# Nanobody mutations against a DUF1128 domain-containing protein

The target is a DUF1128 domain-containing protein from Bacillaceae.

Target sequence: MDLSVKSGENVAFMLEQMQKQMQVVNSGVMKPEDYDIEQYDDLKDLHAYVMKKNHFSVRETEGIIQELSDLRKK

Starting nanobody, numbered sequentially along the chain: QVKLEESGGGSVQAGGSLRLSCAASGHTSNTAVIGWFRQVPGKEREGVARINVLIDKAWYADSVRDRFTISQDNAKNTVYLQMNSLKLEDTAIYYCTLREQAGSNLWEGFSVWGQGTQVTVSS

Computed backbone of the complex, before any changes:
């Protein structure tokens, strides 16, 4: 998947990958329609950060959820 | 309850470097985000850099990206802003700040502020 192309499909893809990597069952912040395309590069940066980690503590998961919430449409 | 104390400001020639420090004291159980804003007199404060200390993830304003680095030292409850390749436009009062409550975007929701430290860049 070429993430250099800004699209809603790639937003959905990145959110799905992060959800799987973090093993999160609550998808409240994982709705692609809640994300501004203008902040696509910020979401891509967070996605890259998450995909490099193999283990997530409860506190780390909470921190990433906070960052995702901050990236949602105002 | 939470207090922030800045240090490290001063005067430097363009192209130089400074490191700002922000020591945090008190309890902050509901927020992980600490950062730096700056203000030129007569203008609005603007975000510079912020870090989520739970995950060590930093975000930067475009104007300072690749020149400034925010970092943390958990043992000292201190956040740092390393400012390299300083420009005249970086002259401002720099404020350490943190979010006590969840924000609505990367640069909002900051509620505790330090006293500010002056950074002056000259040619």
């Amino acid at each position: 998947m070429d993430l250099s192309v800004k699209s809603g499909e790639n937003v959905a893809f990145m959110l799905e990958q992060m959800q799987k990597q973090m093993q999160v069952v609550n998808s409240g912040v994982m709705k692609p329609e809640d994300y501004d395309i203008e902040q696509y590069d910020d979401l891509k940066d967070l996605h890259a950060y998450v995909m490099k980690k193999n283990h997530f503590s409860v506190r780390e998961t909470e921190g990433i959820i906070q960052e995702l919430s901050d990236l949602r449409k105002k | 309850q939470v207090k922030l104390e800045e240090s490290g400001g001063g005067s430097v020639q363009a192209g130089g470097s400074l490191r700002l420090s922000c020591a945090a004291s008190g309890h902050t159980s509901n927020t992980a985000v600490i950062g730096w804003f700056r203000q030129v007199p007569g203008k609005e404060r603007e975000g510079v850099a912020r870090i989520n200390v739970l995950i060590d993830k930093a975000w930067y304003a475009d104007s300072v990206r690749d020149r400034f680095t925010i970092s943390q030292d958990n043992a000292k409850n201190t956040v740092y802003l390393q400012m390299n390749s300083l420009k005249l436009e970086d002259t401002a009062i720099y404020y350490c700040t943190l979010r006590e409550q969840a924000g609505s975007n990367l640069w909002e929701g900051f509620s505790v502020w330090g006293q500010g430290t002056q950074v002056t860049v000259s040619s």

Every structure here, and every gain, loss or tie, is a computational estimate rather than a measurement.

## Arginine 99 to lysine and alanine 102 to aspartate

This CDR3 mutant is predicted to bind more tightly than the starting nanobody. Lys99 keeps arginine's salt bridge to target Asp70, while Asp102 only grazes target Gln66 and Asp70. The loop's other contacts shift: the Gly103 backbone hydrogen-bonds to target Lys74, Asn105 stops packing there, and Leu106 reaches target Asp42. That adjustment may explain the gain, though neither mutation can be credited alone. Both enter the working design.

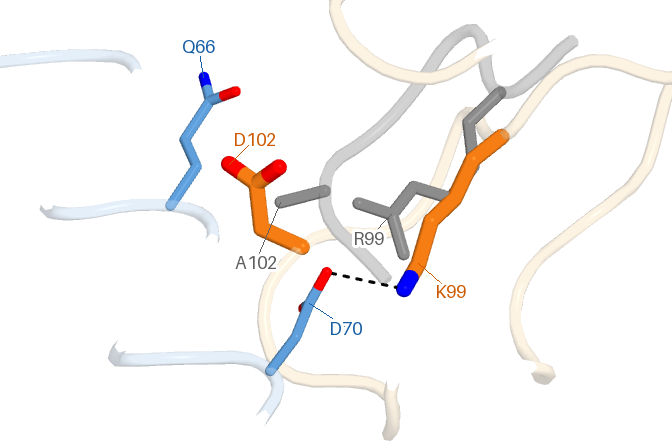
Arginine 99 to lysine and alanine 102 to aspartate near target Gln66 and Asp70, with old side chains gray, new ones orange and target residues blue. Here and below, any dashes link polar atoms that lie close in one sampled model; only those that persist from model to model count as bonds in the text.

## Alanine 32 to glutamine and glutamate 108 to glutamine

The mutant ranks about level with the working design, which stays as it is. In CDR1, Gln32 packs against target Gln66, which alanine only brushed. Position 108 in CDR3 has no lasting target contact in either form. The added packing brings no evident net benefit.

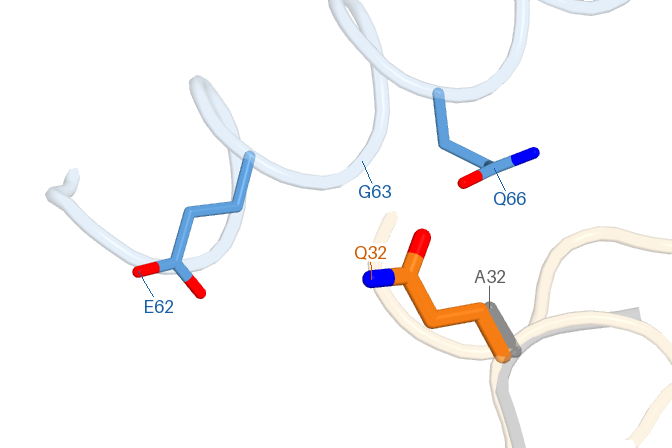
Alanine 32 to glutamine, with target Glu62, Gly63 and Gln66.

## Asparagine 52 to aspartate and isoleucine 55 to tyrosine

This CDR2 pair ranks far worse and is dropped; the mutant cannot be placed reliably on the target. In the working design, Asn52 hydrogen-bonds to target Glu67 and the Gly63 backbone, and Ile55 fits among target Tyr49, Glu60, Gly63 and Ile64. Aspartate would trade a hydrogen-bond donor for a negative charge beside Glu67, and tyrosine may be too bulky. Either could be responsible.

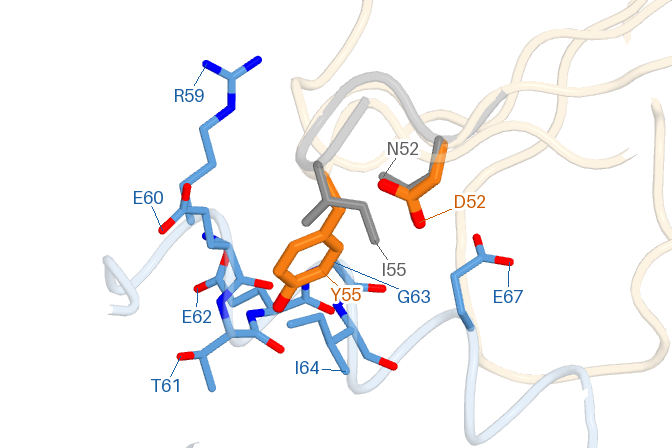
Asparagine 52 to aspartate and isoleucine 55 to tyrosine, laid onto the earlier pose near target Glu60, Gly63, Ile64 and Glu67.

## Alanine 32 to proline and leucine 106 to serine

The mutations are computed to be unfavorable and are not kept. Pro32 packs on target Gln66. In CDR3, Ser106 gives up leucine's packing on target Asp42 and Leu71 for hydrogen bonds to Asp42 and the Asp70 backbone. Binder Arg50 also loses its salt bridge to Asp70, and binder Asp102 moves close to that like charge. The new polar contacts apparently do not offset these costs.

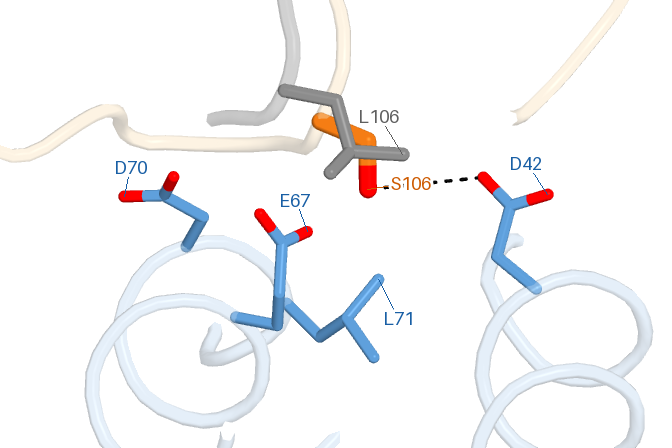
Leucine 106 to serine, with target Asp42, Glu67, Asp70 and Leu71.

## Valine 53 to isoleucine and asparagine 105 to glycine

Together these are expected to enhance affinity, and both join the working design. In CDR2, the Ile53 backbone hydrogen-bonds to target Arg59, which valine hardly reached. In CDR3, Gly105 removes a side chain with only glancing contacts. Binder Ser104 gains a backbone hydrogen bond to target Asp70, while Gly103 loses its bond to target Lys74. Glycine may help the loop settle against Asp70, but its contribution is not isolated.

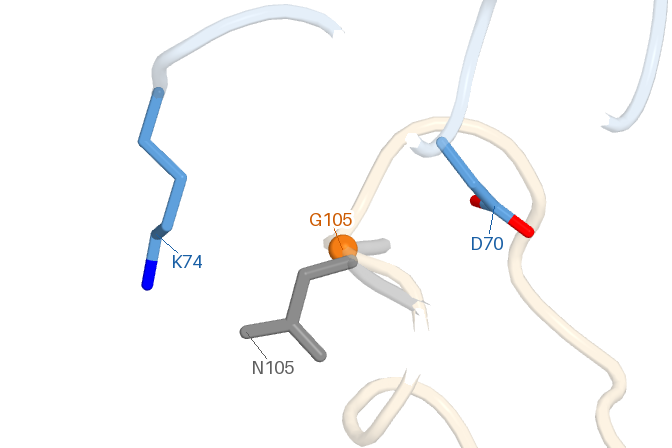
Asparagine 105 to glycine, with target Asp70 and Lys74.

## Alanine 32 to glutamine and leucine 106 to tyrosine

The mutant is predicted to bind much more weakly and is set aside. Gln32 again packs on target Gln66. Tyr106 keeps leucine's contact with target Leu71, spreads onto Glu67 and Asp70, and hydrogen-bonds to Glu67. Meanwhile, binder Trp59 loses its hydrogen bond to Glu67, and Ser104 its bond to Asp70. Since Gln32 was part of a neutral pair, tyrosine is the likelier cause, perhaps by displacing its neighbors.

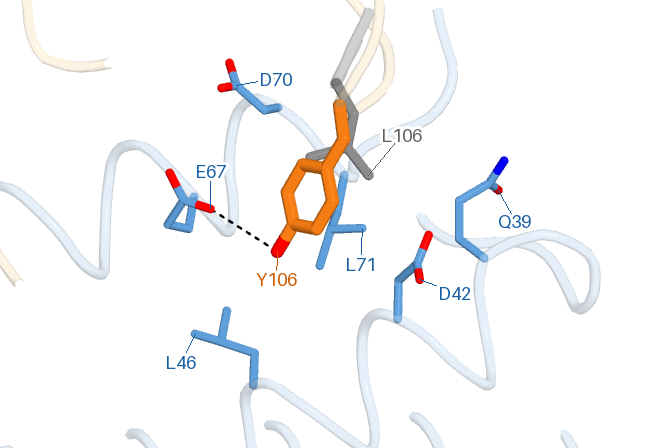
Leucine 106 to tyrosine, with target Asp42, Glu67, Asp70 and Leu71.

## Isoleucine 55 to leucine and leucine 106 to tyrosine

This combination ranks far below the working design and is discarded. Leu55 packs against the same target residues as isoleucine but lacks the backbone hydrogen bond to target Tyr49. Tyr106 again engages target Glu67, at the apparent expense of binder Trp59 and now Asn52. The repeated pattern points to tyrosine, although losing isoleucine's branch near the backbone may also matter.

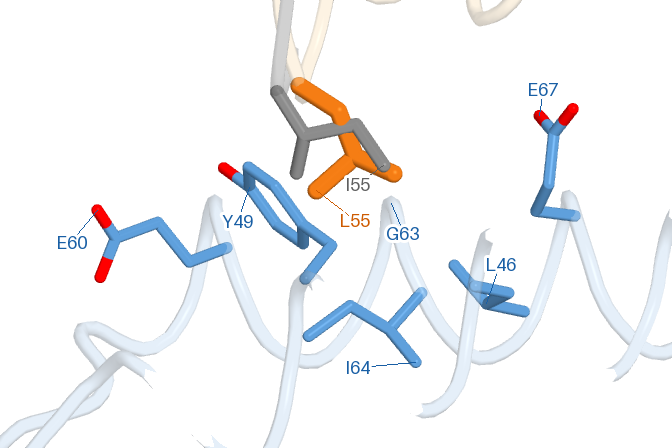
Isoleucine 55 to leucine, with target Tyr49, Glu60, Gly63 and Ile64.

## Arginine 50 to lysine and isoleucine 53 to threonine

These CDR2 mutations are expected to reduce affinity, so neither is retained. Arg50 forms salt bridges with target Glu67 and Asp70, whereas Lys50 scarcely reaches Glu67. Thr53 loses the backbone hydrogen bond to target Arg59. Positive charge alone seems insufficient at position 50, where arginine's longer, forked side chain can span both carboxylates.

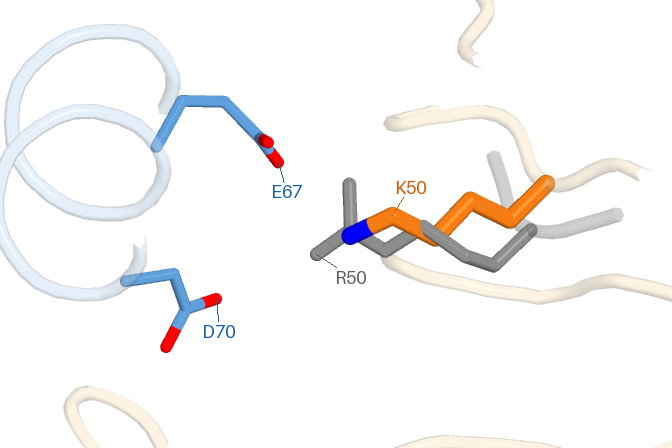
Arginine 50 to lysine, with target Glu67 and Asp70.

## Asparagine 52 to serine and glycine 103 to histidine

Weaker binding is predicted, and the working design stands. Ser52 still packs on target Glu67 but loses asparagine's hydrogen bonds to that residue and the Gly63 backbone, probably because it is too short. In CDR3, His103 packs on and hydrogen-bonds to target Ser69, in place of glycine's backbone bond to Asp70. Either loss could account for the result.

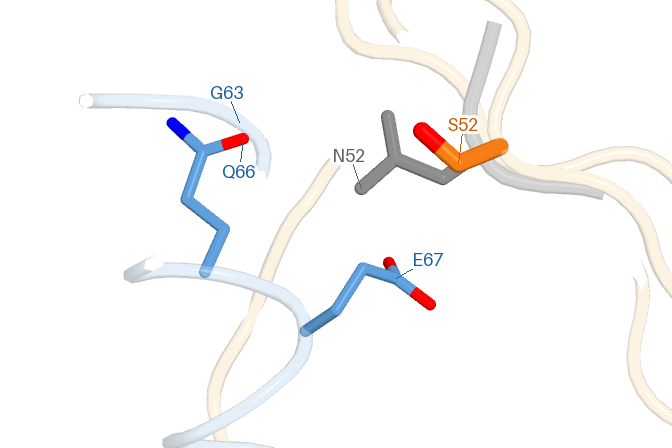
Asparagine 52 to serine, with target Gly63, Gln66 and Glu67.

## Isoleucine 53 to aspartate and leucine 54 to tyrosine

Predicted affinity is essentially unchanged, and the mutations are not adopted. Asp53 loses the backbone hydrogen bond to target Arg59 and forms no salt bridge in return. Tyr54 keeps leucine's packing on target Arg59, Glu62 and Gly63 and extends to Gln66. This part of CDR2 may be tolerant, or a gain and a loss may cancel.

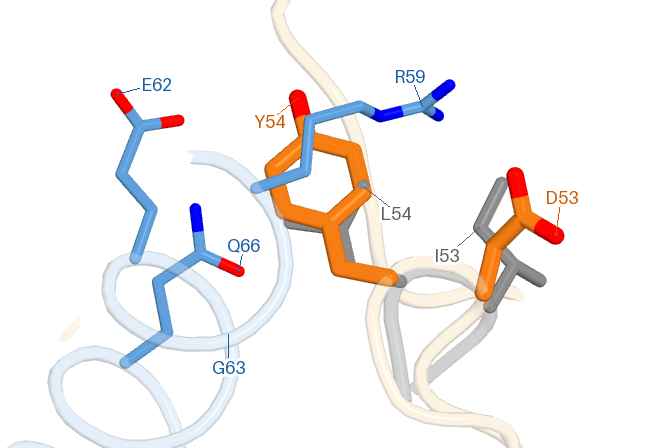
Isoleucine 53 to aspartate and leucine 54 to tyrosine, with target Arg59, Glu62, Gly63 and Gln66.

## Alanine 32 to asparagine and isoleucine 55 to valine

The pair is computed to be favorable and becomes part of the working design. Asn32, like alanine, only skims target Gln66. Val55 keeps the backbone hydrogen bond to target Tyr49 and the packing on Glu60, Gly63 and Ile64, but no longer packs on Tyr49. Binder Lys57 gains packing on target Leu46. The smaller branched side chain may seat CDR2 more comfortably, though Asn32 could contribute too.

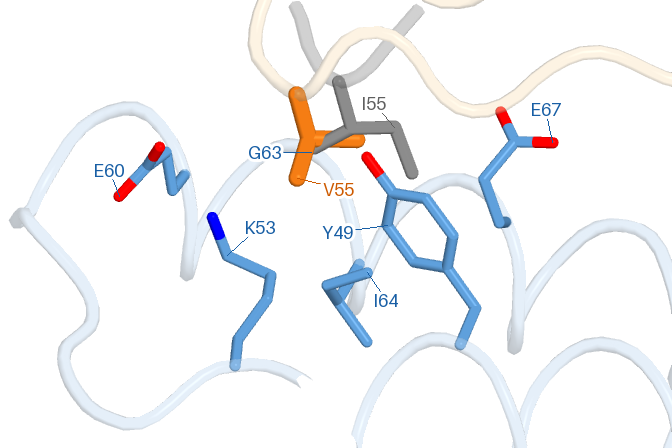
Isoleucine 55 to valine, with target Tyr49, Glu60, Gly63 and Ile64.

## Lysine 57 to methionine and serine 104 to arginine

This mutant ranks worse and is not carried forward. In CDR2, Met57 preserves packing on target Leu46 and Tyr49 but cannot form lysine's salt bridge to Asp45. In CDR3, Arg104 trades serine's backbone bond to target Asp70 for a salt bridge to Asp34 and packing along Arg72, Lys73 and Lys74. Repulsion from Arg72 may offset these additions, and binder Asn52 and Val55 also lose contacts.

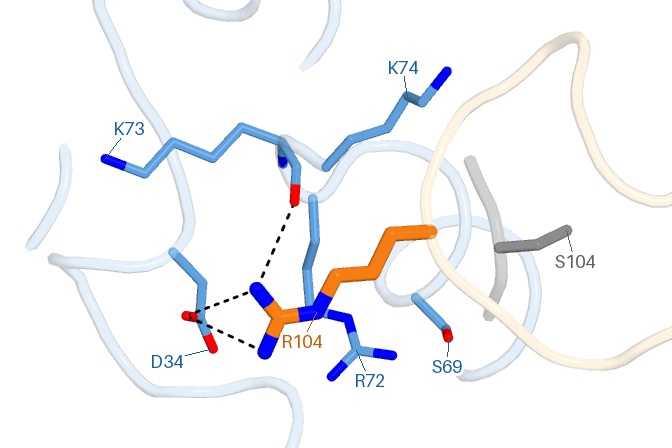
Serine 104 to arginine near target Asp34, Arg72, Lys73 and Lys74, with the old binder laid onto the new pose.

## Threonine 31 to isoleucine and serine 104 to arginine

The mutations are expected to lower affinity and are left out. Position 31 in CDR1 makes no stable target contact before or after. Arg104 again pairs with target Asp34 beside the positive Arg72. Binder Glu108 gains a salt bridge to target Lys74, but in CDR2, Asn52 lets go of target Gln66, Val55 of Ile64 and Lys57 of Leu46. Arginine plausibly gains peripheral contacts at the cost of central ones.

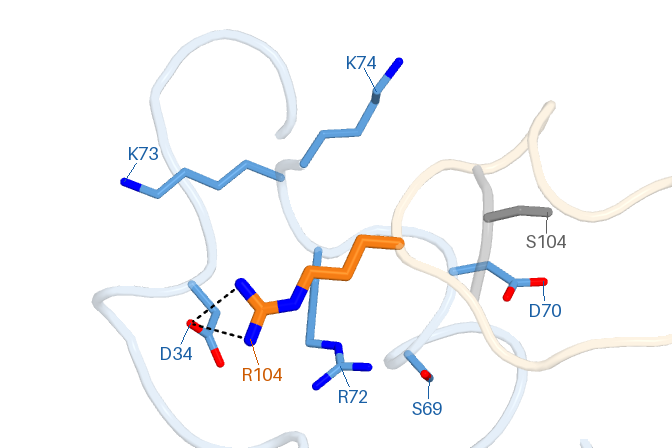
Serine 104 to arginine, with target Asp34, Asp70, Arg72, Lys73 and Lys74.

## Glutamine 101 to glutamate and glycine 103 to serine

This CDR3 mutant is computed to be strongly unfavorable, so the working design is retained. Neither residue at 101 holds a target contact. Ser103 loses the backbone hydrogen bonds that glycine makes to target Asp70 and Lys74, and neighboring Ser104 loses its bond to Asp70. The loop may need a backbone shape that favors glycine, although added negative charge near an acidic surface could also hurt.

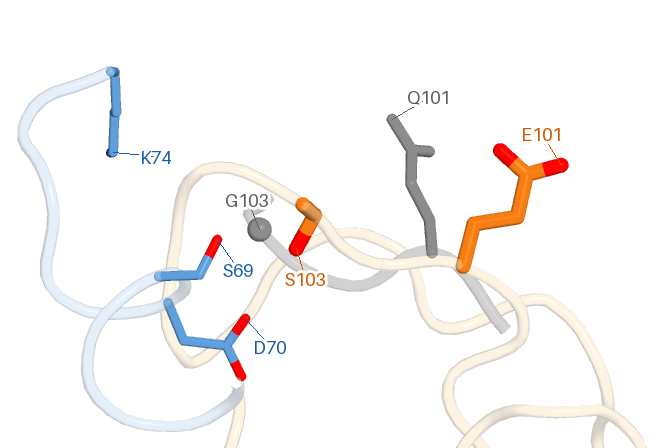
Glutamine 101 to glutamate and glycine 103 to serine, with target Ser69, Asp70 and Lys74.

## Lysine 57 to methionine and leucine 106 to arginine

Much weaker binding is predicted, and both mutations are dropped. Met57 packs on target Leu46 but loses the Asp45 salt bridge and the Tyr49 contact. Arg106 forms a salt bridge to target Asp42 while leaving Leu71. The new charge pair seems a poor substitute for the original salt bridge and the leucine-to-leucine packing.

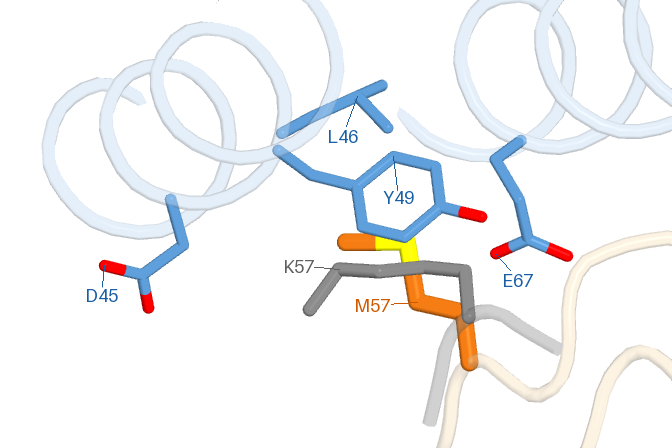
Lysine 57 to methionine, with target Asp45, Leu46 and Tyr49.

## Valine 55 to lysine and glycine 103 to histidine

The mutant ranks far worse, yields no trustworthy pose and is discarded. Lysine would push a long, charged side chain into valine's close fit against target Gly63 and Ile64, a cost that nearby Glu60 may not repay. Histidine could disturb the CDR3 backbone bonds to target Asp70 and Lys74. Without a pose, both explanations are tentative.

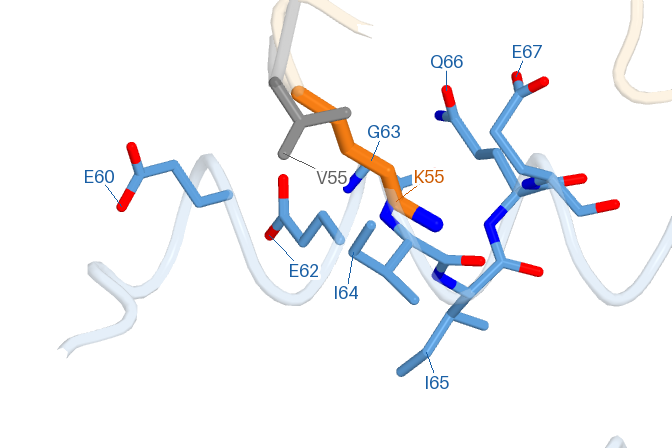
Valine 55 to lysine, laid onto the earlier pose near target Glu60, Gly63, Ile64 and Glu67.

## Lysine 57 to methionine and aspartate 102 to glutamate

A large reduction in affinity is expected, and the working design is unchanged. Met57 packs on target Asp45, Leu46 and Tyr49, and the longer Glu102 now packs on target Gln66. The clear loss is the Asp45 salt bridge, absent from every Met57 mutant. This suggests that lysine's charge matters beyond its packing, though the contacts do not fully explain the size of the drop.

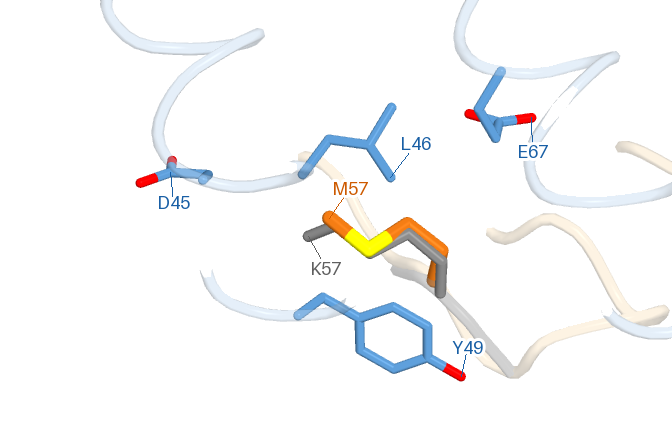
Lysine 57 to methionine, with target Asp45, Leu46, Tyr49 and Glu67.

## Lysine 57 to glutamate and leucine 106 to phenylalanine

The pair is computed to be highly unfavorable and is not kept; its position on the target is uncertain. Glu57 would replace attraction to target Asp45 with repulsion. Phe106 would bring an aromatic ring to the site beside target Leu71, where tyrosine also fared poorly. Their effects cannot be separated.

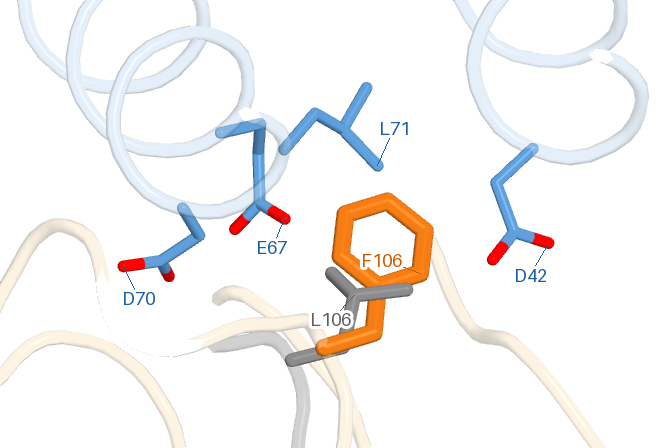
Leucine 106 to phenylalanine, with target Asp42, Glu67, Asp70 and Leu71.

## Valine 55 to lysine and lysine 99 to leucine

This mutant ranks far worse, again with no dependable pose, and is set aside. Leu99 cannot maintain the salt bridge to target Asp70, and Lys55 probably fits poorly against target Gly63 and Ile64. Both Lys55 mutants lack a reliable pose, which casts suspicion on that mutation and leaves the cost of Leu99 unresolved.

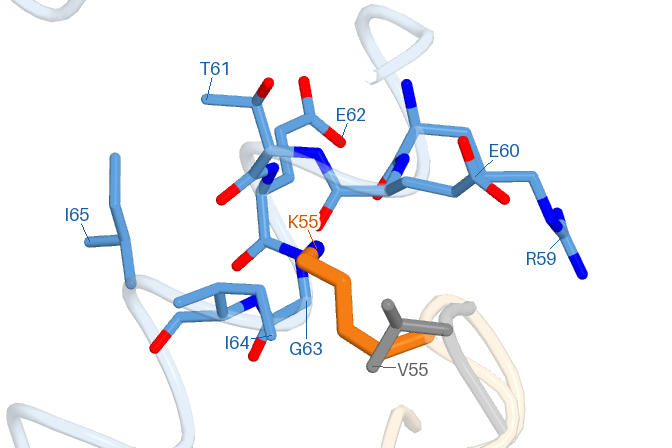
Valine 55 to lysine, laid onto the earlier pose near target Glu60, Gly63 and Ile64.

## The final design and what the target favors

The best design overall carries Asn32, Ile53, Val55, Lys99, Asp102 and Gly105. It ranks far better than the starting nanobody, and its interface is predicted with confidence.

Final sequence: QVKLEESGGGSVQAGGSLRLSCAASGHTSNTNVIGWFRQVPGKEREGVARINILVDKAWYADSVRDRFTISQDNAKNTVYLQMNSLKLEDTAIYYCTLKEQDGSGLWEGFSVWGQGTQVTVSS

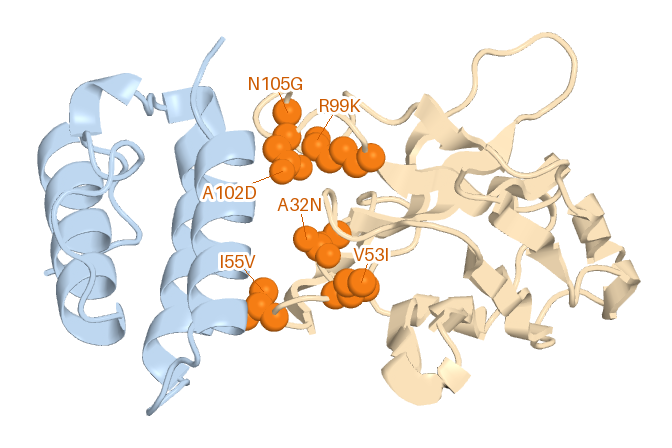
The final complex, with the target pale blue, the binder pale orange and side chains that differ from the start as orange spheres.

Because the mutations came in pairs, preferences at single positions are inferences. The predictions favor positive charges matched to the target's acidic helical surface: binder Arg50 spanning Glu67 and Asp70, Lys57 at Asp45, and lysine at 99 facing Asp70. They also favor Asn52, whose amide can hydrogen-bond to target Gln66, Glu67 and the Gly63 backbone.

For packing, the predictions favor a compact, branched side chain at binder position 55, valine or isoleucine, against target Gly63 and Ile64, and leucine at 106 against target Leu71. Position 54 appears to accept leucine or tyrosine. Binder Trp59, never mutated, packs on target Asp42, Asp45, Leu46 and Leu71 and hydrogen-bonds to Glu67. In CDR3, the small Gly103, Ser104 and Gly105 let the backbone hydrogen-bond to target Asp70.

The predictions argue against shortening Arg50 or Asn52, removing or reversing the charge at 57, placing long or bulky residues at 55, putting aromatic or polar residues at 106, and enlarging 103 or 104. Across these mutants, new contacts tend to disappoint when they displace existing ones around target Asp45, Glu67 and Asp70.